Designing a helical minibinder against a bacterial multiphosphoryl transfer protein

The chemical problem here is to cover a broad patch of nonpolar side chains, spread over strands and loops, while accommodating the polar and charged groups around it. Burying hydrocarbon generally helps association, but stripping water from a polar group is costly unless it finds a new partner.

The target sequence is: MFQLSVQDIHPGEKAGDKEEAIRQVAAALVQAGNVAEGYVNGMLAREQQTSTFLGNGIAIPHGTTDTRDQVLKTGVQVFQFPEGVTWGDGQVAYVAIGIAASSDEHLGLLRQLTQY

The starting binder, with three helices, is: DDSEDEIFEFIRELIRRGPSVNPSKIRKLLEDIDDDFYEIIFAILERLLEQLREIKRELRRRRRS

The two are predicted to dock like this:
């Protein structure tokens, strides 16, 4: 699956709005080798379909299903925004968990579930 | 160092708050848009919580030494 390190955890970050926050998370995913640079466009598009806000101050920005082949290795980047980031509809995120899951892991799981 | 202390405190707070998110709300959010990808996202979130606990234990050990 993946292994988390302290380099994947980003306390004390700041973002002026949701788009800026998503771009910071995407940049960390690129830097860690999880995704290609274009994955951020999938993340922004996914967020526009419906918000990835889970509640309790936590959002899980991730890309659309048609951009998952831009995921190079499965991983996460965890961001803390102590001052909060407006995540739409009066919701404020203090944590954004950027999620990248590779197409090969997804296809392997589908084959197990839908074999023959 | 000071950055490791900040990470430790953030992880402590995240572990406290994360499990209280309603699982039905998570499924509803993901299932309609992400199709069958939501099961992989769930698995990643469960792994993340496990990994956060591991890093927290390691950082706590360093603070005591």
């Amino acid at each position: 699956m993946f292994q988390l390190s302290v380099q994947d955890i980003h306390p004390g970050e700041k973002a002026g709005d949701k788009e800026e926050a998503i771009r910071q998370v995407a940049a960390a995913l690129v830097q860690a080798g999880n995704v290609a640079e274009g994955y951020v466009n999938g993340m922004l598009a996914r967020e526009q379909q419906t918000s990835t806000f889970l509640g309790n101050g936590i959002a899980i920005p991730h890309g659309t299903t048609d951009t998952r082949d831009q995921v190079l290795k499965t991983g996460v980047q965890v961001f803390q925004f102590p001052e909060g980031v407006t995540w739409g509809d009066g919701q404020v995120a203090y944590v954004a968990i950027g999620i990248a899951a590779s197409s090969d892991e997804h296809l392997g799981l589908l084959r197990q579930l839908t074999q023959y | 160092d000071d950055s490791e202390d900040e990470i430790f405190e953030f992880i402590r707070e995240l572990i406290r708050r994360g499990p209280s998110v309603n699982p039905s709300k998570i499924r509803k959010l993901l299932e309609d848009i992400d199709d069958d990808f939501y099961e992989i996202i769930f698995a990643i979130l469960e792994r993340l919580l496990e990994q956060l606990r591991e890093i927290k234990r390691e950082l706590r050990r360093r603070r005591r030494s």

All structures and binding effects described here are computational predictions, not measurements. Each mutant is compared with the parent, meaning the best design so far, and substitutions are always in the binder.

The first mutant, I33T with F37Y and R47Y, is computed to be neutral. In the binder's loop before helix 3, Thr33 gives up isoleucine's contacts with target Arg46, Gln49 and Thr50. On helix 3, Tyr37 trades target Ala101 for His62, Thr65, Arg68 and a hydrogen bond to the Gly63 backbone, while Tyr47 preserves arginine's contacts. Gains and losses may cancel, and the parent stays.

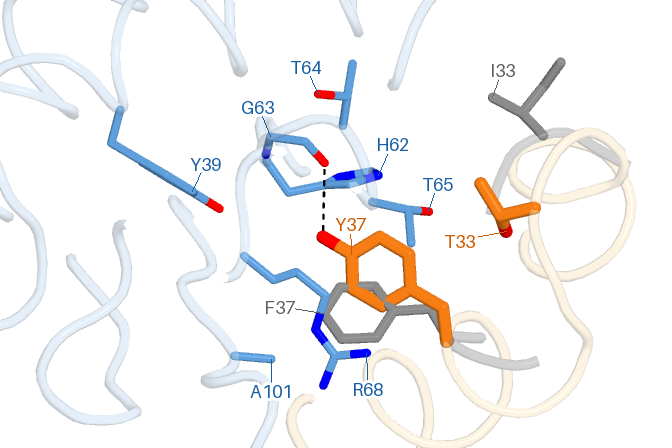
F37Y and I33T near target His62, Gly63, Thr65 and Arg68, with old side chains gray, new ones orange and target residues blue. Each close-up shows one of several predicted models, with close polar atoms joined by dashes; the text counts only contacts that most of the models share.

G18L, on helix 1, is expected to enhance affinity. Glycine hardly reaches target Ile58, whereas leucine rests against it, and binder Leu14 picks up target Val78. Added nonpolar burial is the likely reason, perhaps helped by leucine's greater helix propensity. This mutant becomes the parent.

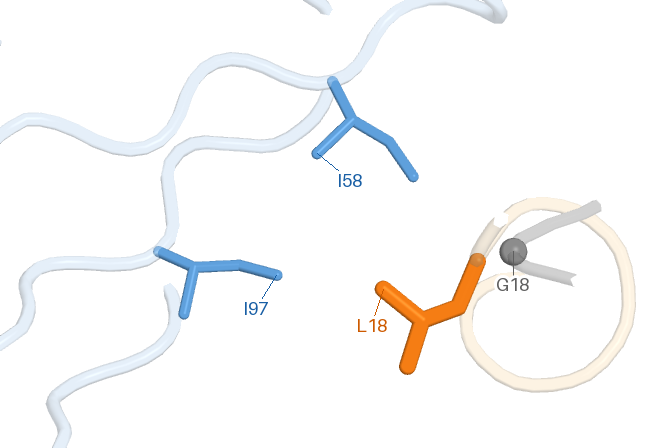
G18L beside target Ile58 and Ile97.

F10Y, also on helix 1, is strongly disfavored by the calculation. Binder Phe10 nestles among target Ile9, His10, Pro11, Val78, Phe79, Gln80 and Val95, but tyrosine retains only Pro11 and Gln80. The pocket apparently fits phenylalanine too closely to accept an added hydroxyl, so Phe10 stays.

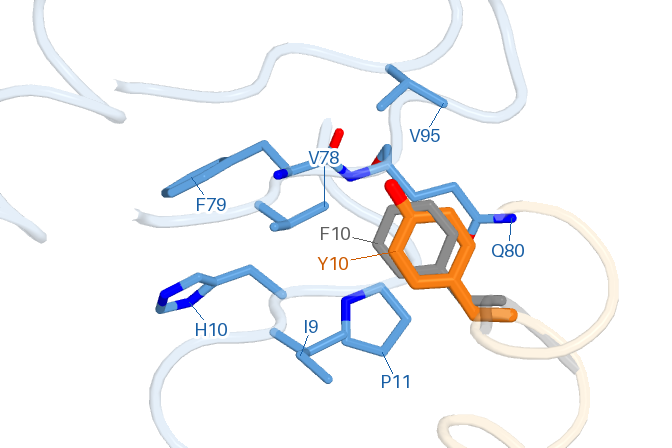
F10Y among target Ile9, Pro11, Val78, Gln80 and Val95.

Combining L29A, E31S and D32G makes no appreciable computed difference. On helix 2, Ala29 loses leucine's contact with target Leu54, while its backbone hydrogen-bonds to target Arg46. Binder positions 31 and 32 have no persistent target contact before or after, which may explain their tolerance. The parent is kept.

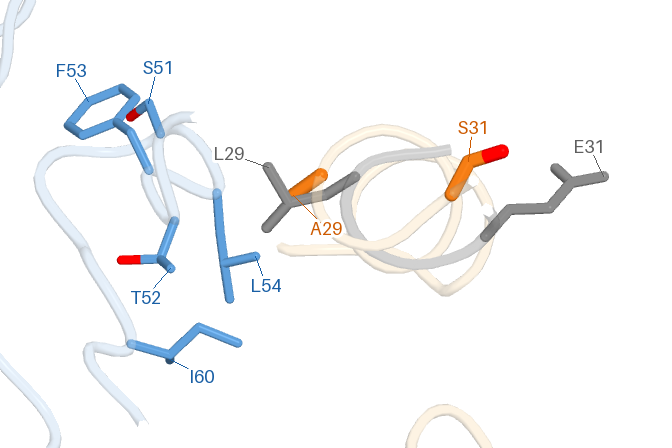
L29A and E31S near target Thr52, Phe53, Leu54 and Ile60.

A43E, on helix 3, is neither favored nor disfavored by the calculation. Alanine grazes target Met1 and Leu109; glutamate lies against Met1 but makes no salt bridge. The position seems peripheral enough to tolerate a charge, and the substitution is not retained.

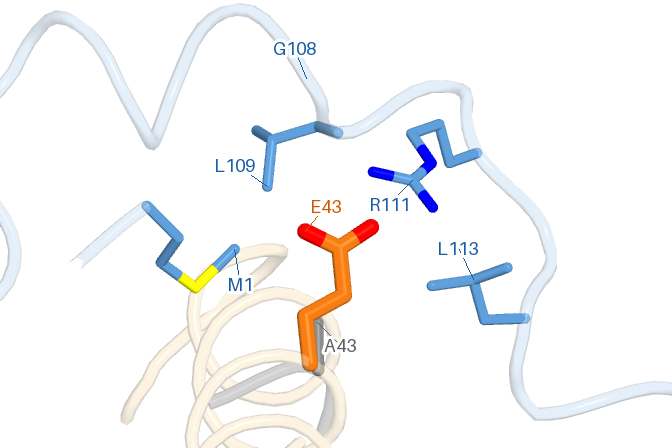
A43E near target Met1 and Leu109.

With I7V, A43V and I55V, expected affinity is essentially unchanged. On helix 1, Val7 keeps isoleucine's contacts with target Val6, Ile9 and Pro11. On helix 3, Val43 meets target Met1 and Leu109 more fully, while Val55 holds Leu4 but releases Ser5. These modest size changes preserve nonpolar character, and none is adopted.

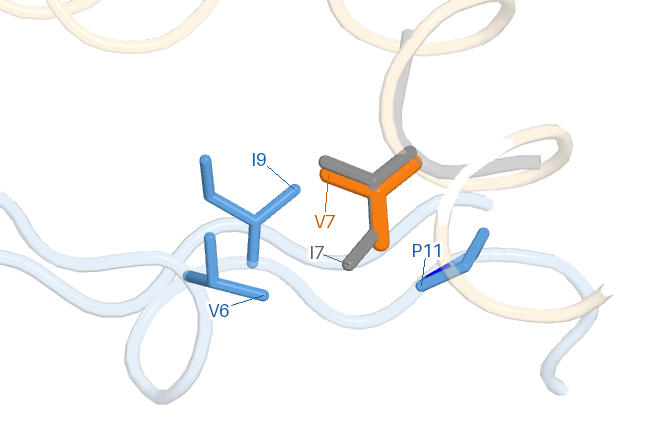
I7V beside target Val6, Ile9 and Pro11.

I11V is likewise computed to be neutral. Shortening this helix 1 side chain loosens its contact with target Ile9, which binder Ile55 now touches, possibly compensating. The parent stands.

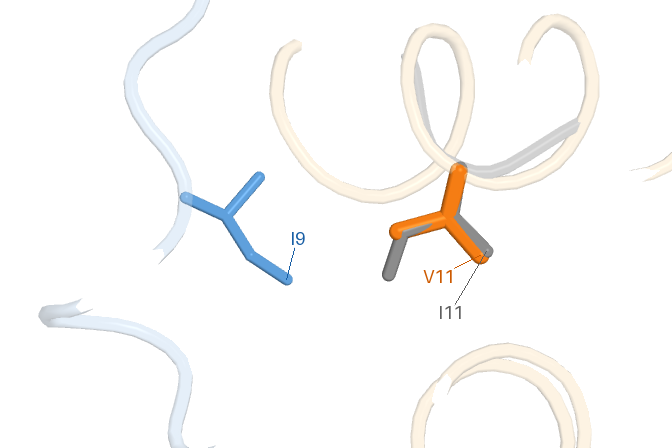
I11V beside target Ile9.

The combination of E6Q, D34L and I40M is expected to reduce affinity sharply. Gln6, on helix 1, still touches target Pro11, and Met40, on helix 3, adds target Ala101 and Glu105 to its neighbors. In the loop, however, leucine cannot reproduce Asp34's salt bridge to target Arg46 or its hydrogen bond to His62. That loss is the likeliest cause, though it is not isolated. All three are dropped.

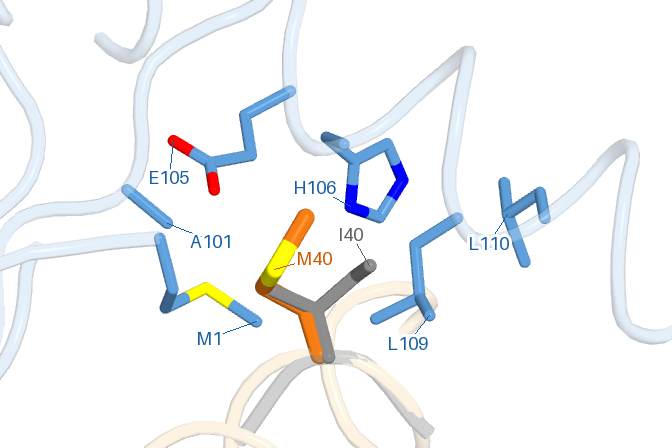
I40M among target Ala101, Glu105, His106 and Leu109.

Pairing D36S with L45E, both on helix 3, is computed to be highly unfavorable. Asp36 only brushes target His106 and Leu110, and Leu45 lightly touches target Leu54, Ile60, Ile97 and Ile99; neither replacement makes steady contact. Binder Asp34 also switches its salt bridge from target Arg46 to Arg68. A carboxylate facing so much hydrocarbon is a plausible culprit, and the pair is discarded.

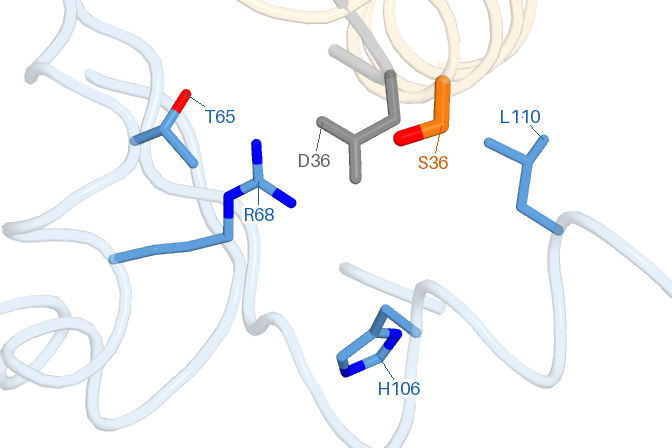
D36S near target Arg68, His106 and Leu110.

The calculation favors the mutant carrying D1S, P19A and R47S. Neither the binder's N-terminal residue nor position 19, on helix 1, engages the target before or after. On helix 3, Ser47 keeps target Phe2 but loses arginine's backbone hydrogen bond there and its contact with Met1. Binder Ser20 and Val21 gain contacts with target Asn56, so removing proline may let the end of helix 1 settle. No single substitution can be credited, and all three enter the parent.

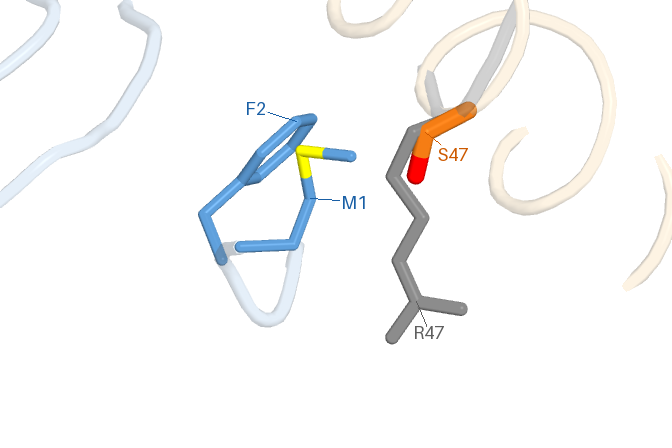
R47S beside target Met1 and Phe2.

L14W, K25E and L48Y together are strongly disfavored by the calculation. In the parent, Leu14 on helix 1 and Leu48 on helix 3 cover target Val78, along with Val95 and Leu4/Ile97 respectively, while Lys25 on helix 2 skims Leu54. The mutant yields no reliable binding arrangement, so its contacts are unknown. Large aromatics may overfill the leucine sites, and the parent remains.

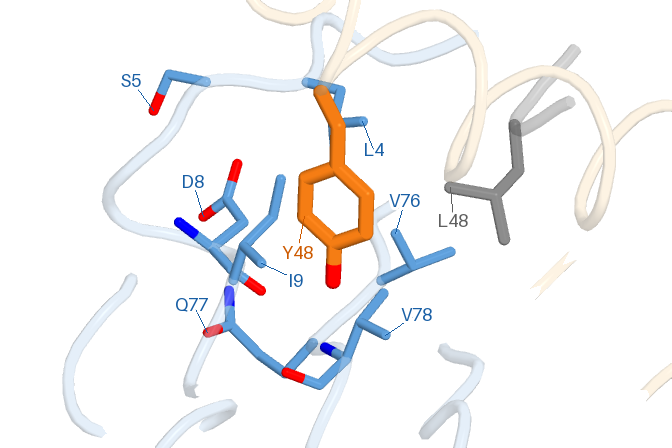
L48Y, laid onto the parent's pose, near target Leu4, Ile9, Val76 and Val78.

F10D with F37W and I40V is computed to be unfavorable. Asp10 abandons most of the phenylalanine pocket, keeping target Pro11 and making a backbone hydrogen bond to Gln80. On helix 3, Trp37 adds target His106 and Val40 loses Glu105. The vacated pocket probably matters most, though the effects cannot be separated. Nothing carries forward.

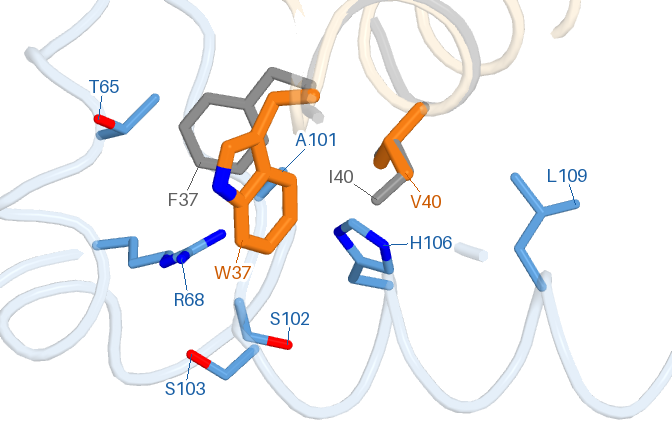
F37W and I40V near target Thr65, Arg68, Ala101, His106 and Leu109.

A large reduction in affinity is expected from F10W, L18K and I33L. Trp10 retains most pocket contacts but loses target Phe79, Lys18 largely withdraws from target Ile58, and Leu33 keeps target Arg46 without Gln49 or Thr50. Poorer shape fit and a charge replacing a useful leucine could both contribute. The parent is unchanged.

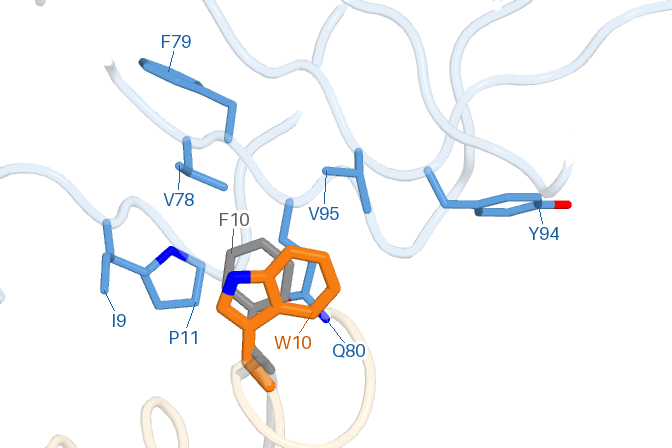
F10W among target Ile9, Pro11, Val78, Gln80 and Val95.

R17F plus I44P is also computed to be very unfavorable. On helix 1, Arg17 hydrogen-bonds with target Asn56 and lies along Ile58 and Tyr94; phenylalanine keeps only Ile58. Ile44 spans target Met1, Phe2, Thr74, Ile99 and Ala101, whereas proline reaches only Ile99 and may distort the middle of helix 3. Either could account for the loss, and neither is kept.

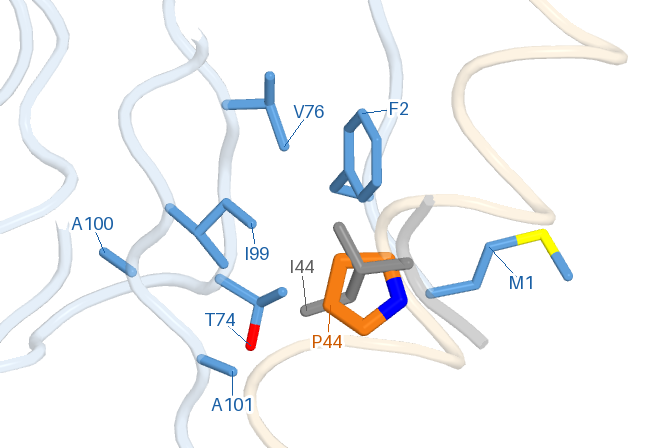
I44P near target Phe2, Thr74, Ile99 and Ala101.

The calculation heavily disfavors F10M, L14K and Q51R in combination. No dependable complex emerges to compare with the parent, where Phe10 and Leu14 cover target Val78 and Val95, and Gln51, on helix 3, hydrogen-bonds to the target backbone at Phe2 and Leu4. Losing the ring and placing lysine against valines could both hurt. The mutant is set aside.

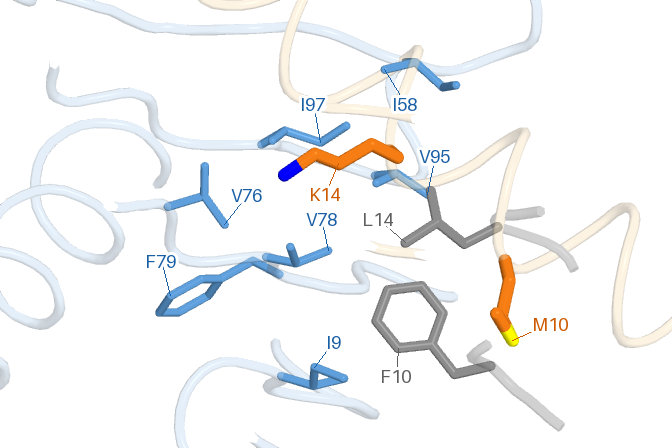
F10M and L14K, laid onto the parent's pose, near target Ile9, Val78 and Val95.

F37L with I40P is expected to enhance affinity. Leu37 keeps target Arg68 but gives up Thr65 and Ala101, and Pro40 makes only glancing contacts where isoleucine lay against target Glu105, His106 and Leu109. These thinner contacts do not explain the gain. Proline may be easier to accommodate this early in helix 3, but that is conjecture. Both substitutions join the parent.

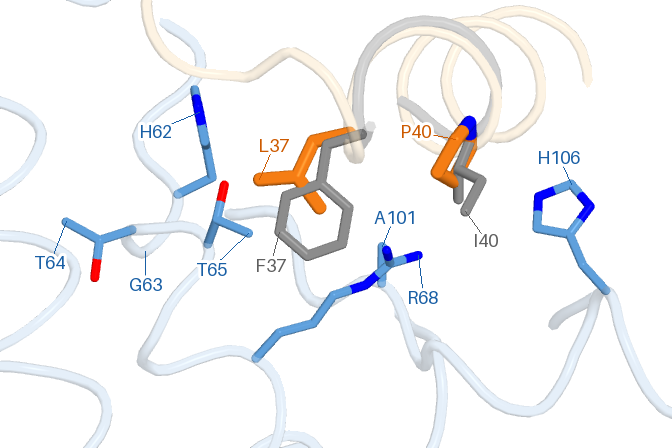
F37L and I40P near target Thr65, Arg68, Ala101 and His106.

E13L, on helix 1, has no clear computed effect. Glutamate's hydrogen bond to target Gln80 disappears and leucine finds no lasting partner, suggesting that this bond contributes little. Glu13 stays.

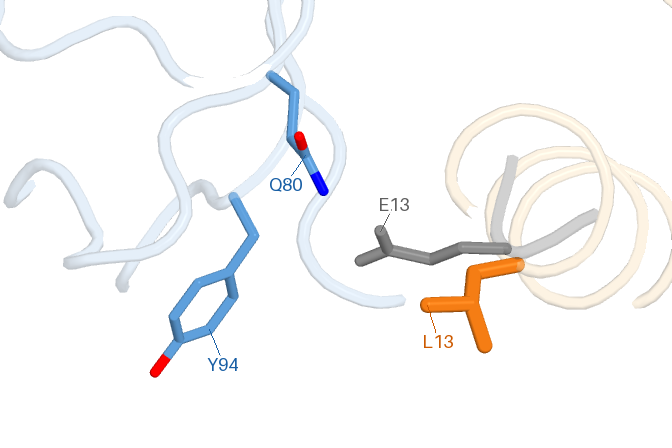
E13L near target Gln80 and Tyr94.

S20K, at the end of helix 1, leaves expected affinity about the same. Serine hydrogen-bonds to target Asn56, and lysine does so through its backbone, so side-chain identity may matter little. It is not adopted.

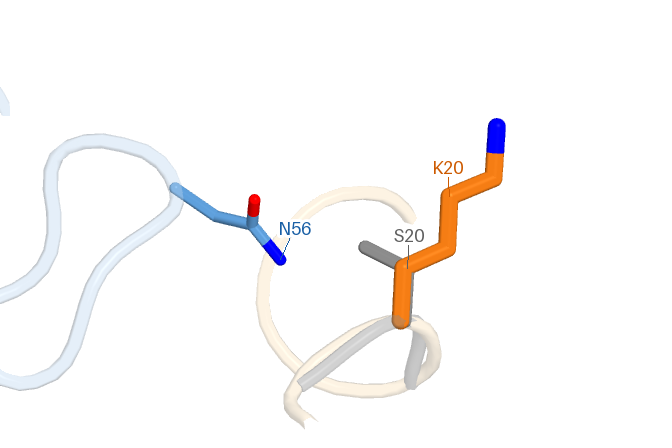
S20K beside target Asn56.

The best design carries D1S, G18L, P19A, F37L, I40P and R47S. It is computed to be much more favorable than the start, with a confidently predicted interface.

Its sequence is: SDSEDEIFEFIRELIRRLASVNPSKIRKLLEDIDDDLYEPIFAILESLLEQLREIKRELRRRRRS

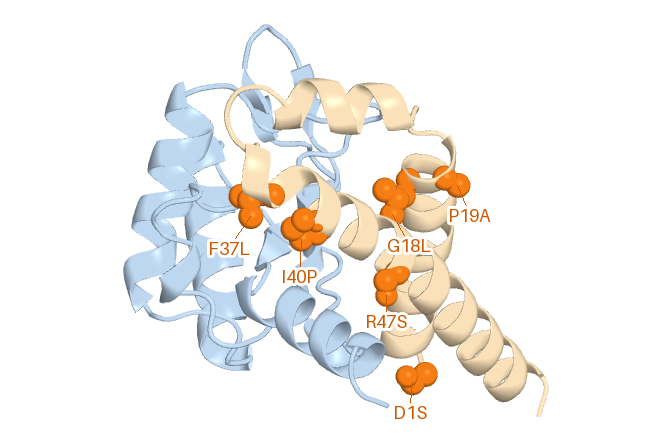
The final complex, with the target pale blue, the binder pale orange and side chains differing from the start as orange spheres.

For this target, the predictions favor a closely fitted nonpolar core. Single substitutions give the clearest evidence: phenylalanine at binder position 10, in the pocket around target Pro11, Val78 and Val95, and leucine at 18, against target Ile58. Combined mutants suggest keeping aliphatic side chains at binder positions 14, 44, 45 and 48, facing the target's strands. They also support polar partners around that core: binder Asp34 for target Arg46 and His62, Arg17 for target Asn56, and Gln51 for the target's N-terminal backbone.

Binder positions 13, 20 and 43 appear permissive, and extra bulk at 37 and 40 seems unnecessary. The predictions argue against tyrosine at 10 and, less directly, against charges or oversized rings in the core, proline in the middle of helix 3, and nonpolar replacements for Asp34 or Arg17.